# Nanobody variants against a Duganella plasmid maintenance system killer protein

Target, the Duganella plasmid maintenance system killer protein: MSFQAKEIRHKGLQRFWNSAGKDTSGISASKAKVTRAILVHLHTARSLDDLRGGLGVSKNFKQLSGHACRYSIEVNANWRITFDCADPHSGELTNIDLEDLHRRGGAKRH

Starting nanobody, numbered sequentially: QVQLVESGGGLVQAEGSLRLSCLVSGDTFSYSVMGWYRQAPGKQREFVARISSSGNTFYADSVRGRFTISKDNSKKTLYLQMGSLQPEDTAVYYCRLKSFEDYWGQGTQVTVSS

A model of the two together, with the target as the first chain:
Amino acid sequence: MSFQAKEIRHKGLQRFWNSAGKDTSGISASKAKVTRAILVHLHTARSLDDLRGGLGVSKNFKQLSGHACRYSIEVNANWRITFDCADPHSGELTNIDLEDLHRRGGAKRH
Amino acid sequence: QVQLVESGGGLVQAEGSLRLSCLVSGDTFSYSVMGWYRQAPGKQREFVARISSSGNTFYADSVRGRFTISKDNSKKTLYLQMGSLQPEDTAVYYCRLKSFEDYWGQGTQVTVSS
């Protein structure tokens, strides 16, 4: 599995990726290590099952209801990295975003 | 700057064992995905084993049950314990560290003779 930087919809997260982790201005600096680990695993995983195993159980990896093939990974209690994966066994990840669970409007993403 | 130095390769008889080590310089070790790859003469480089930042492991089918990948975060060292070695395991073995950037070692030769 892989992704292109243009598929990162969150501008702060895209800058974080494009700067090789040096620019944390658009994300939580205290969560930079976790965010880096998630992005690295998204870019290197062989499948969704490999991604789930590689992130560990505490990252709360799950599929979002209401959308075909969209998933979320917990950064912390407030924030998730979300993405689309049309082919769970190999494929390019798209529409990568960083979403605030406290926004309360997240129900539309189920 | 990240550098990877493999060691532990050499000549070993079939059914023998060998442990490869990869010493990593830099501070990205603990949150990177790391792995071992190998390249036999005239072949493409192929995946052998991978370990996630959380310690979860994944193996190529050809080595599952014979090889064990592990790491020691305090020593910043990745290991590959190779058992039940066969002549087809003969290759140059490369350490890989994937952070935002992709780092490779210089490789260590493993030769398995009958």

Nothing was measured here; all structures and outcomes came from computational prediction.

## The CDR loops and the target's helical face

The first variant was Y31S+N56D+S99E. The nanobody's Tyr31 had packed against target Arg36, while Asn56 hydrogen-bonded to the target's Gly53 backbone and Ser99 to Arg36. Predicted recognition was poorer than in the starting design, which remained the parent. No reliable pose emerged to show which replacement mattered.

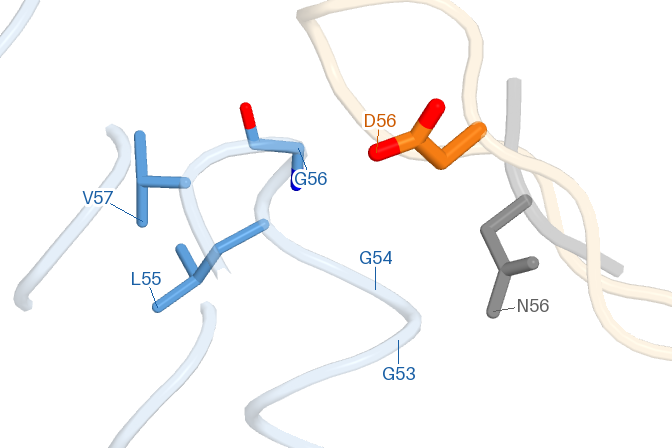
N56D near target Gly53 to Val57, with the old side chain gray, the new one orange and target residues blue. Only one of the repeated predictions is pictured each time, with dashes for its possible hydrogen bonds; the description keeps to bonds found in a majority of the models.

S52G+N56S changed Ser52, which touched target His41 and hydrogen-bonded to the Gly54 backbone, along with Asn56, the partner of target Gly53. According to the model, binding was about the same, and the parent stayed. The pose was uncertain, so this was weak evidence that either side chain was dispensable.

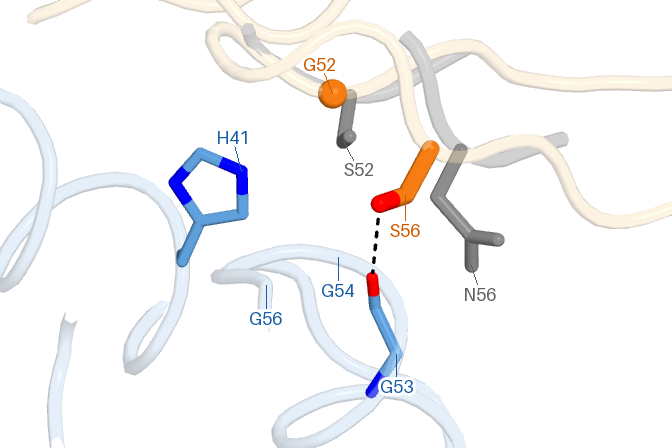
S52G and N56S beside target His41, Gly53, Gly54 and Gly56.

K98F+S99D replaced Lys98, lying against target Thr44, and Ser99, hydrogen-bonded to target Arg36. If tested, it would be expected to come out ahead, and it became the parent. Phe98 kept the Thr44 contact, while Asp99 formed a salt bridge with Arg36. Charge pairing and a less polar neighbor for Thr44 could both have helped.

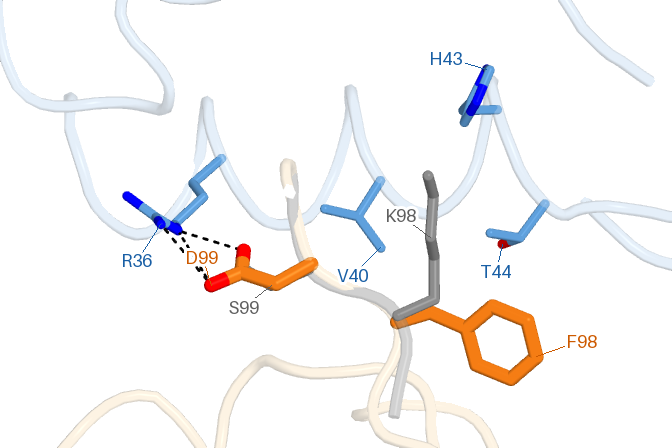
K98F and S99D with target Arg36, Val40, His43 and Thr44.

## CDR3 position 100 and the CDR2 contacts

S53R+F58V+F100W altered Ser53, hydrogen-bonded to target His41, Phe58, resting on target Arg46, and Phe100. That last ring occupied a largely hydrophobic pocket formed by target Phe16, Trp17, Ala20, Gly21, Arg36, Leu39 and Val40. The predicted advantage went to the parent by a wide margin. Tryptophan may have been too bulky, but three replacements and no dependable pose left the cause open.

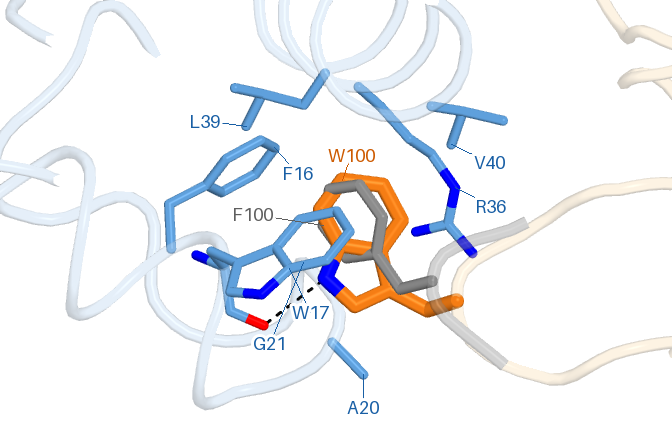
F100W among target Phe16, Trp17, Ala20, Arg36, Leu39 and Val40.

F100Y alone added a hydroxyl to the ring in that pocket. The variant was predicted to bind far more loosely and was dropped. It could not be placed confidently; plausibly, the hydroxyl found neither room nor a hydrogen-bonding partner.

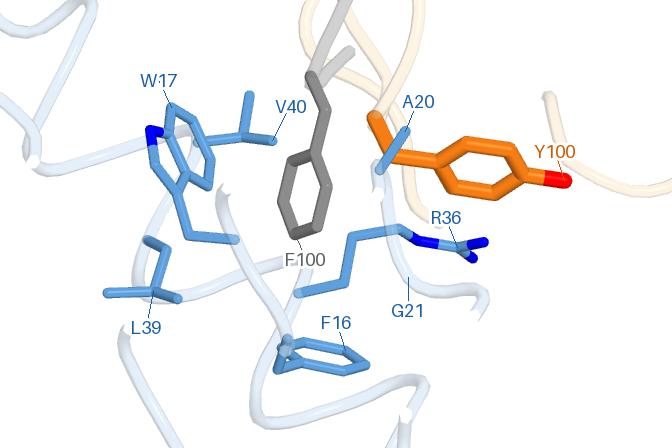
F100Y with target Phe16, Trp17, Leu39 and Val40 around it.

S52A+D99V removed the hydroxyl bonded to the target's Gly54 backbone and the carboxylate paired with target Arg36. Modelled recognition fell below the parent's. No trustworthy pose resulted, though neither new side chain could have maintained its predecessor's polar interaction.

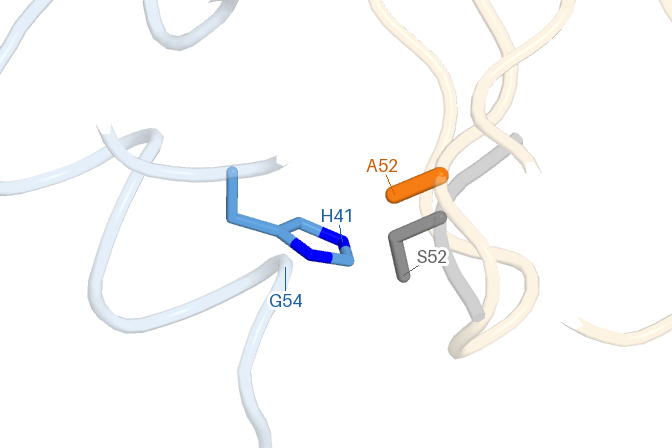
S52A next to target His41 and Gly54.

V33Y+F100M changed Val33, packed against target Val40 and His41, and the pocket residue Phe100. The model left binding essentially unaffected, so the parent was kept. Tyr33 touched Thr44 instead, Met100 retained most pocket contacts, and Phe98 picked up Val40. The nanobody's Arg50 lost touch with Thr44 and Arg46, and Ser52 stopped packing on Gly54. Gains and losses may have cancelled, but the pocket apparently accepted a nonaromatic side chain.

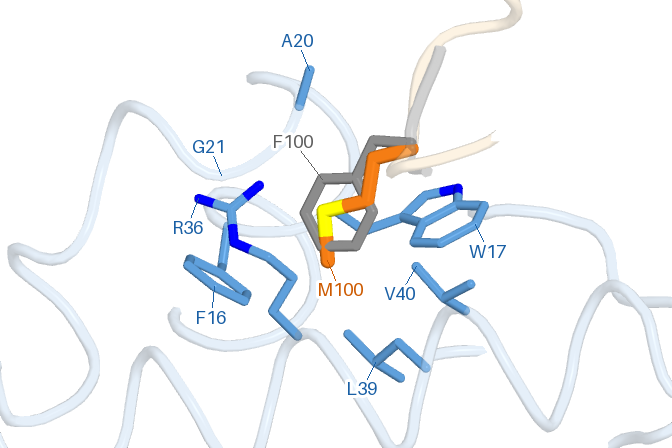
F100M amid target Phe16, Trp17, Ala20, Arg36 and Leu39.

S54T+F100Y combined the pocket replacement with one at the nanobody's Ser54, hydrogen-bonded to the backbone of target Gly54. In a test, it would be expected to trail the parent. The pose was again unresolved. Tyr100 was the likelier culprit, given its effect alone.

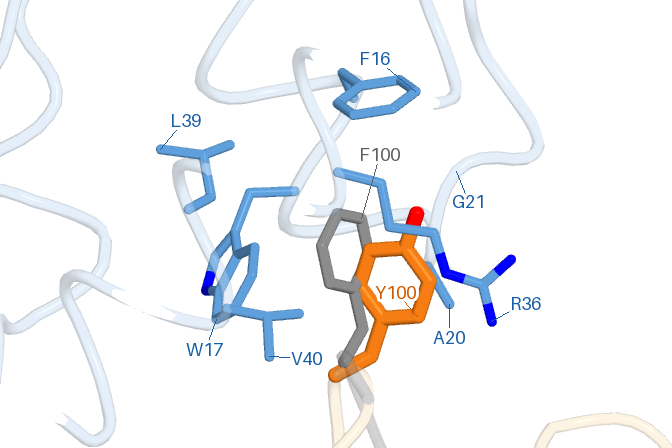
F100Y shown with target Trp17, Ala20, Gly21 and Arg36.

S54A by itself removed the hydroxyl that bonded to target Gly54. Here the predicted advantage went to the variant, which became the parent. Ala54 packed against Gly54 and made a backbone-to-backbone hydrogen bond with it. Because glycine leaves the main chain exposed, a small methyl group may have let the two backbones fit together more closely.

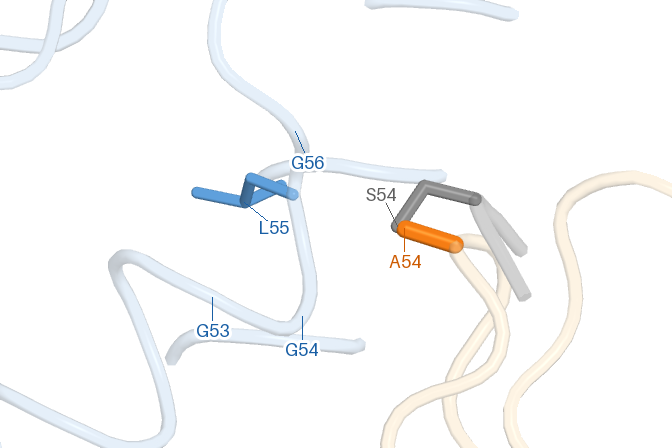
S54A alongside target Gly53, Gly54, Leu55 and Gly56.

F98L+D99S changed Phe98, on target Thr44, and Asp99, salt-bridged to target Arg36. This variant was computed to bind more loosely and was set aside. Leu98 still touched Thr44, but Ser99 offered Arg36 only a hydrogen bond. Ser53 and Ala54 also lost their contacts with target Gly54. The result supported the Phe98 and Asp99 pairing without separating their contributions.

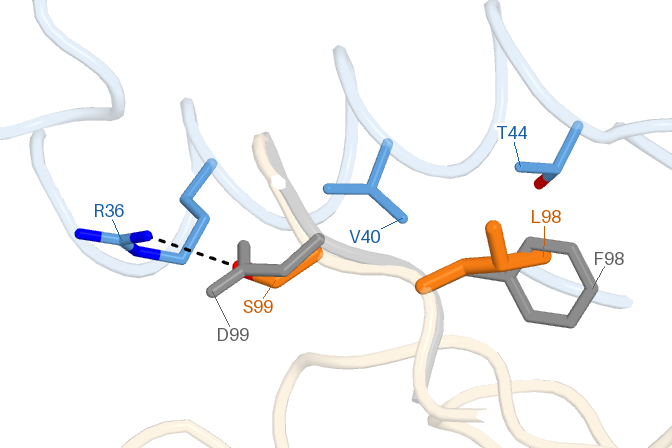
F98L and D99S facing target Arg36, Val40 and Thr44.

S53R replaced a serine hydrogen-bonded to target His41 and the Gly54 backbone. Predicted recognition was poorer than the parent's. Arg53 kept the backbone bond to His41 but sat near target Lys59, and the Ala54 contacts disappeared, as did that of Phe100 with Leu39. Charge repulsion and bulk probably outweighed new packing by Tyr31 and Phe98.

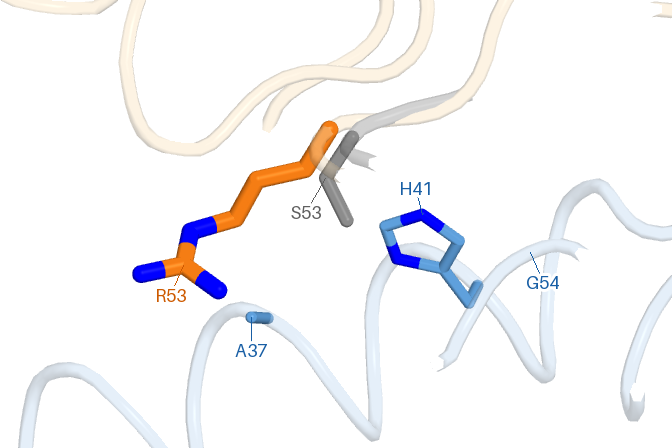
S53R near target Ala37, His41 and Gly54.

## CDR1 at Lys33 and CDR2 along the Gly54 backbone

Y31L+M34L+F100I changed Tyr31, by then against target Lys33 and Ala37, Met34, which had no steady target contact, and Phe100 in the pocket. According to the model, binding increased, and all three were carried forward. Leu31 touched Lys33, as now did the nanobody's Thr28, while Leu34 stayed off the interface. Ile100 reached only Trp17, Ala20 and Arg36, and Ser53 gave up hydrogen bonds to His41 and Gly54. These contacts did not explain the gain, nor single out a replacement.

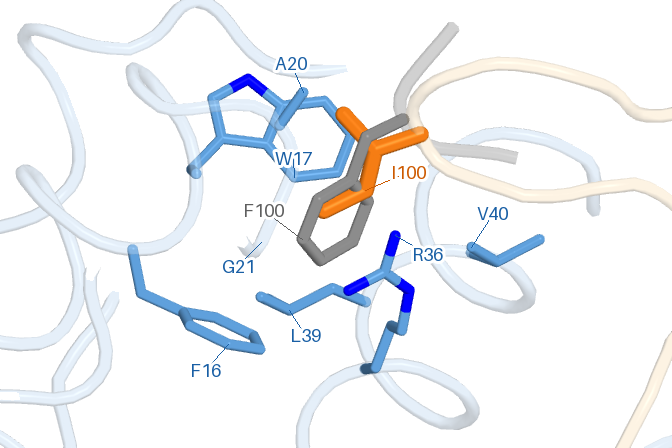
F100I with target Phe16, Trp17, Ala20, Arg36 and Val40.

S52V put a branched side chain where serine had packed and hydrogen-bonded against target Gly54. If tested, it would be expected to finish far behind the parent. No convincing pose was found. Valine could not supply the hydrogen bond and probably crowded the target's backbone.

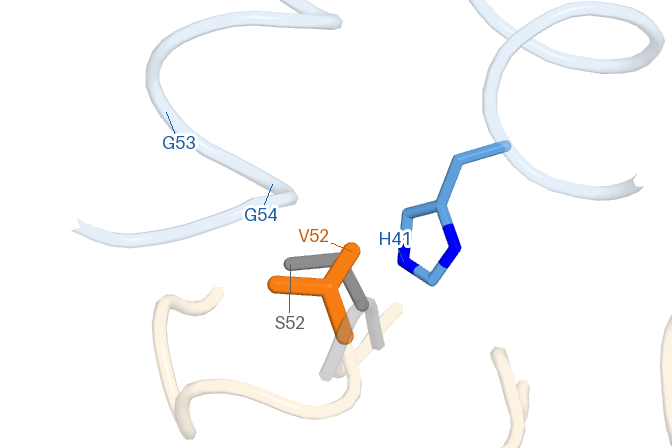
S52V beside target His41, Gly53 and Gly54.

D27Y+S53H replaced Asp27, salt-bridged to target Lys33, and Ser53, whose backbone bonded to target His41. The predicted advantage lay heavily with the parent. His53 kept that bond and packed against His41 and Leu55, but Tyr27 only grazed Arg36, and Thr28 left Lys33. Losing the hold on Lys33 was a plausible cause, although His53 may have contributed.

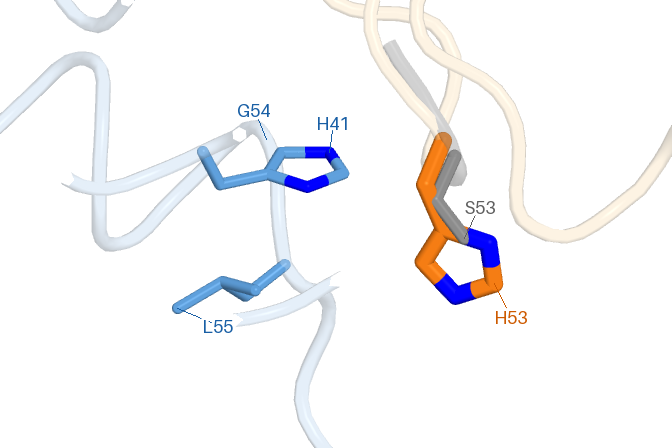
S53H with target His41, Gly54 and Leu55.

L31Q+N56T+F58W altered Leu31, on target Lys33, Asn56, on target Gly53 and Gly54, and Phe58, on target Arg46. Binding was predicted to be looser, so the parent remained. Gln31 and Trp58 kept the same partners, while Thr56 touched only Gly53. So small a change in contacts gave no clear explanation.

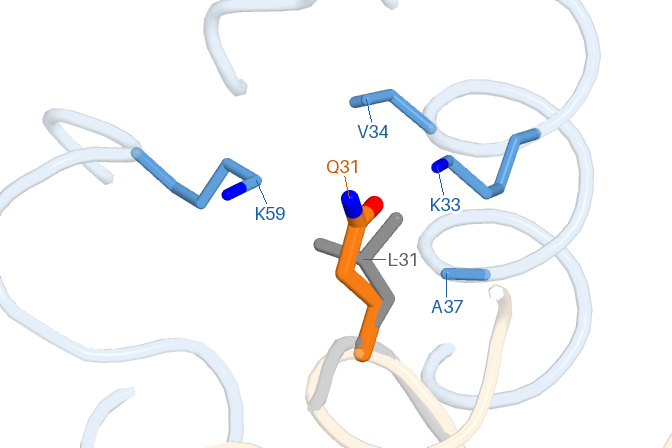
L31Q near target Lys33, Val34, Ala37 and Lys59.

A54L enlarged the alanine that packed and backbone-bonded against target Gly54. Modelled recognition was weaker than the parent's. Leu54 preserved both interactions and also reached Leu55 and Gly56, so more contact brought no benefit. Leucine may simply have fitted this stretch of backbone less comfortably.

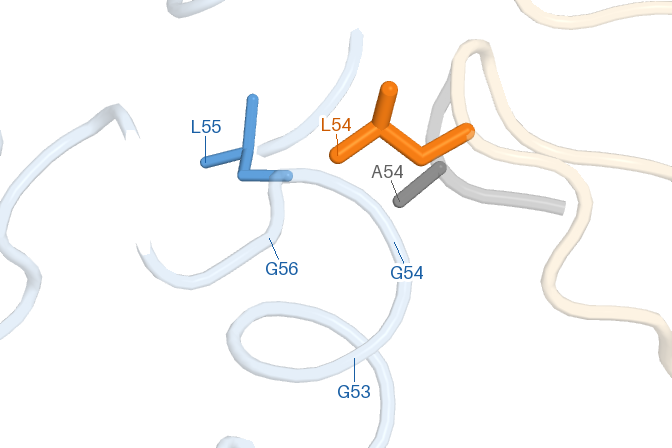
A54L along target Gly53, Gly54, Leu55 and Gly56.

S53K+D99E changed Ser53, backbone-bonded to target His41, and lengthened the acid paired with target Arg36. The model showed a large decrease in binding, and the parent was retained. The pose was unreliable. Lys53 may have met the same repulsion as Arg53, and glutamate may have misplaced the charge, but neither was tried alone.

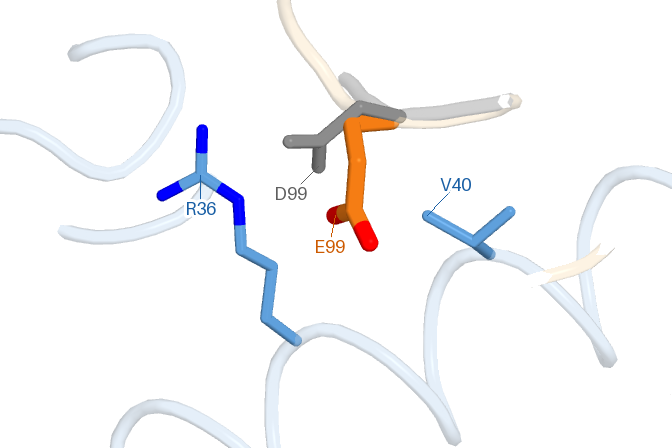
D99E near target Arg36 and Val40, with the variant laid onto the earlier design's pose.

S52H set a ring in place of the serine bonded to target Gly54. In a test, it would be expected to fall well behind the parent. His52 packed against His41, Thr44 and Gly54 without the hydrogen bond. Ser53 regained bonds to His41 and Gly54, and Phe58 reached target Asp50, evidently without compensating. As with valine, size was a likely problem.

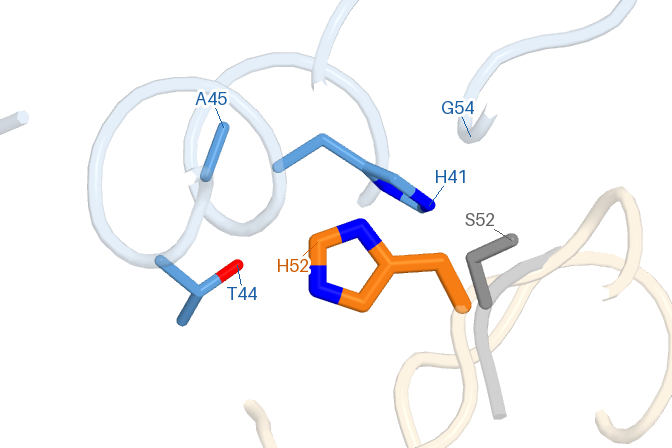
S52H among target His41, Thr44, Ala45 and Gly54.

## Position 58 and Arg46

F58L replaced the ring resting on target Arg46. The predicted advantage went to the variant, and it was kept. Leu58 still packed against Arg46, while the nanobody's Arg50 was no longer close to that like charge. Reduced repulsion may have explained the gain, although framework Arg64 lay near Arg46 in the resulting model.

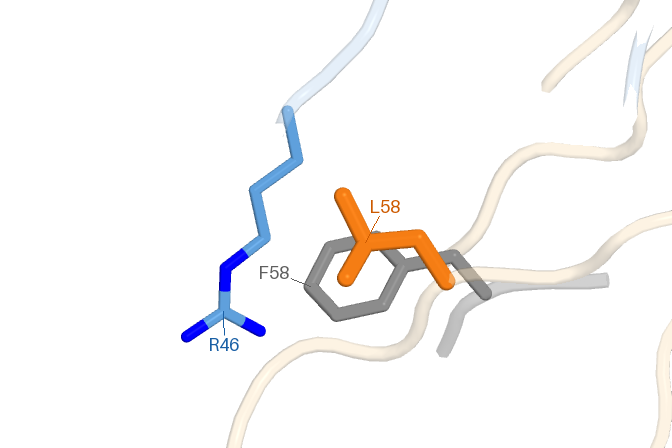
F58L against target Arg46.

## What the predictions favored

The best design carried Y31L+M34L+S54A+F58L+K98F+S99D+F100I. It was predicted to bind far better than the starting nanobody, with moderate confidence in its interface.

Final sequence: QVQLVESGGGLVQAEGSLRLSCLVSGDTFSLSVLGWYRQAPGKQREFVARISSAGNTLYADSVRGRFTISKDNSKKTLYLQMGSLQPEDTAVYYCRLFDIEDYWGQGTQVTVSS

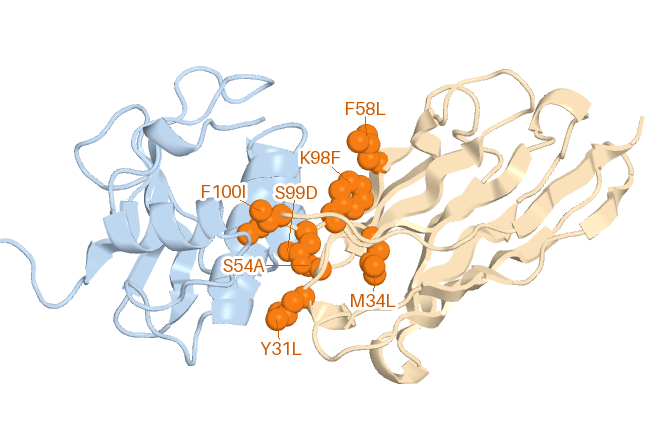
The final complex, with the target pale blue, the nanobody pale orange and side chains differing from the start as orange spheres.

The predictions favored complementary charges: nanobody Asp27 at target Lys33, Asp99 at target Arg36, and Arg50, never varied, at target Asp50. Hydrophobic side chains supplied the packing, with Leu31 on Lys33, Val33 on His41, Leu58 on Arg46 and Phe98 on Thr44. Position 100 suited a nonpolar residue near target Trp17 and Ala20, with isoleucine in the best design and phenylalanine or methionine also accommodated. Along target His41, Gly53 and Gly54, small residues were preferred, namely Ser52, Ser53 and Ala54, with Asn56 alongside.

The models argued against larger side chains at nanobody positions 52 and 54, a positive charge at 53, and tyrosine at 100. Tryptophan at 100 and moving away from aspartate at 27 or 99 also looked unfavorable, though only in combined variants. Extra contacts alone were a poor guide to predicted binding.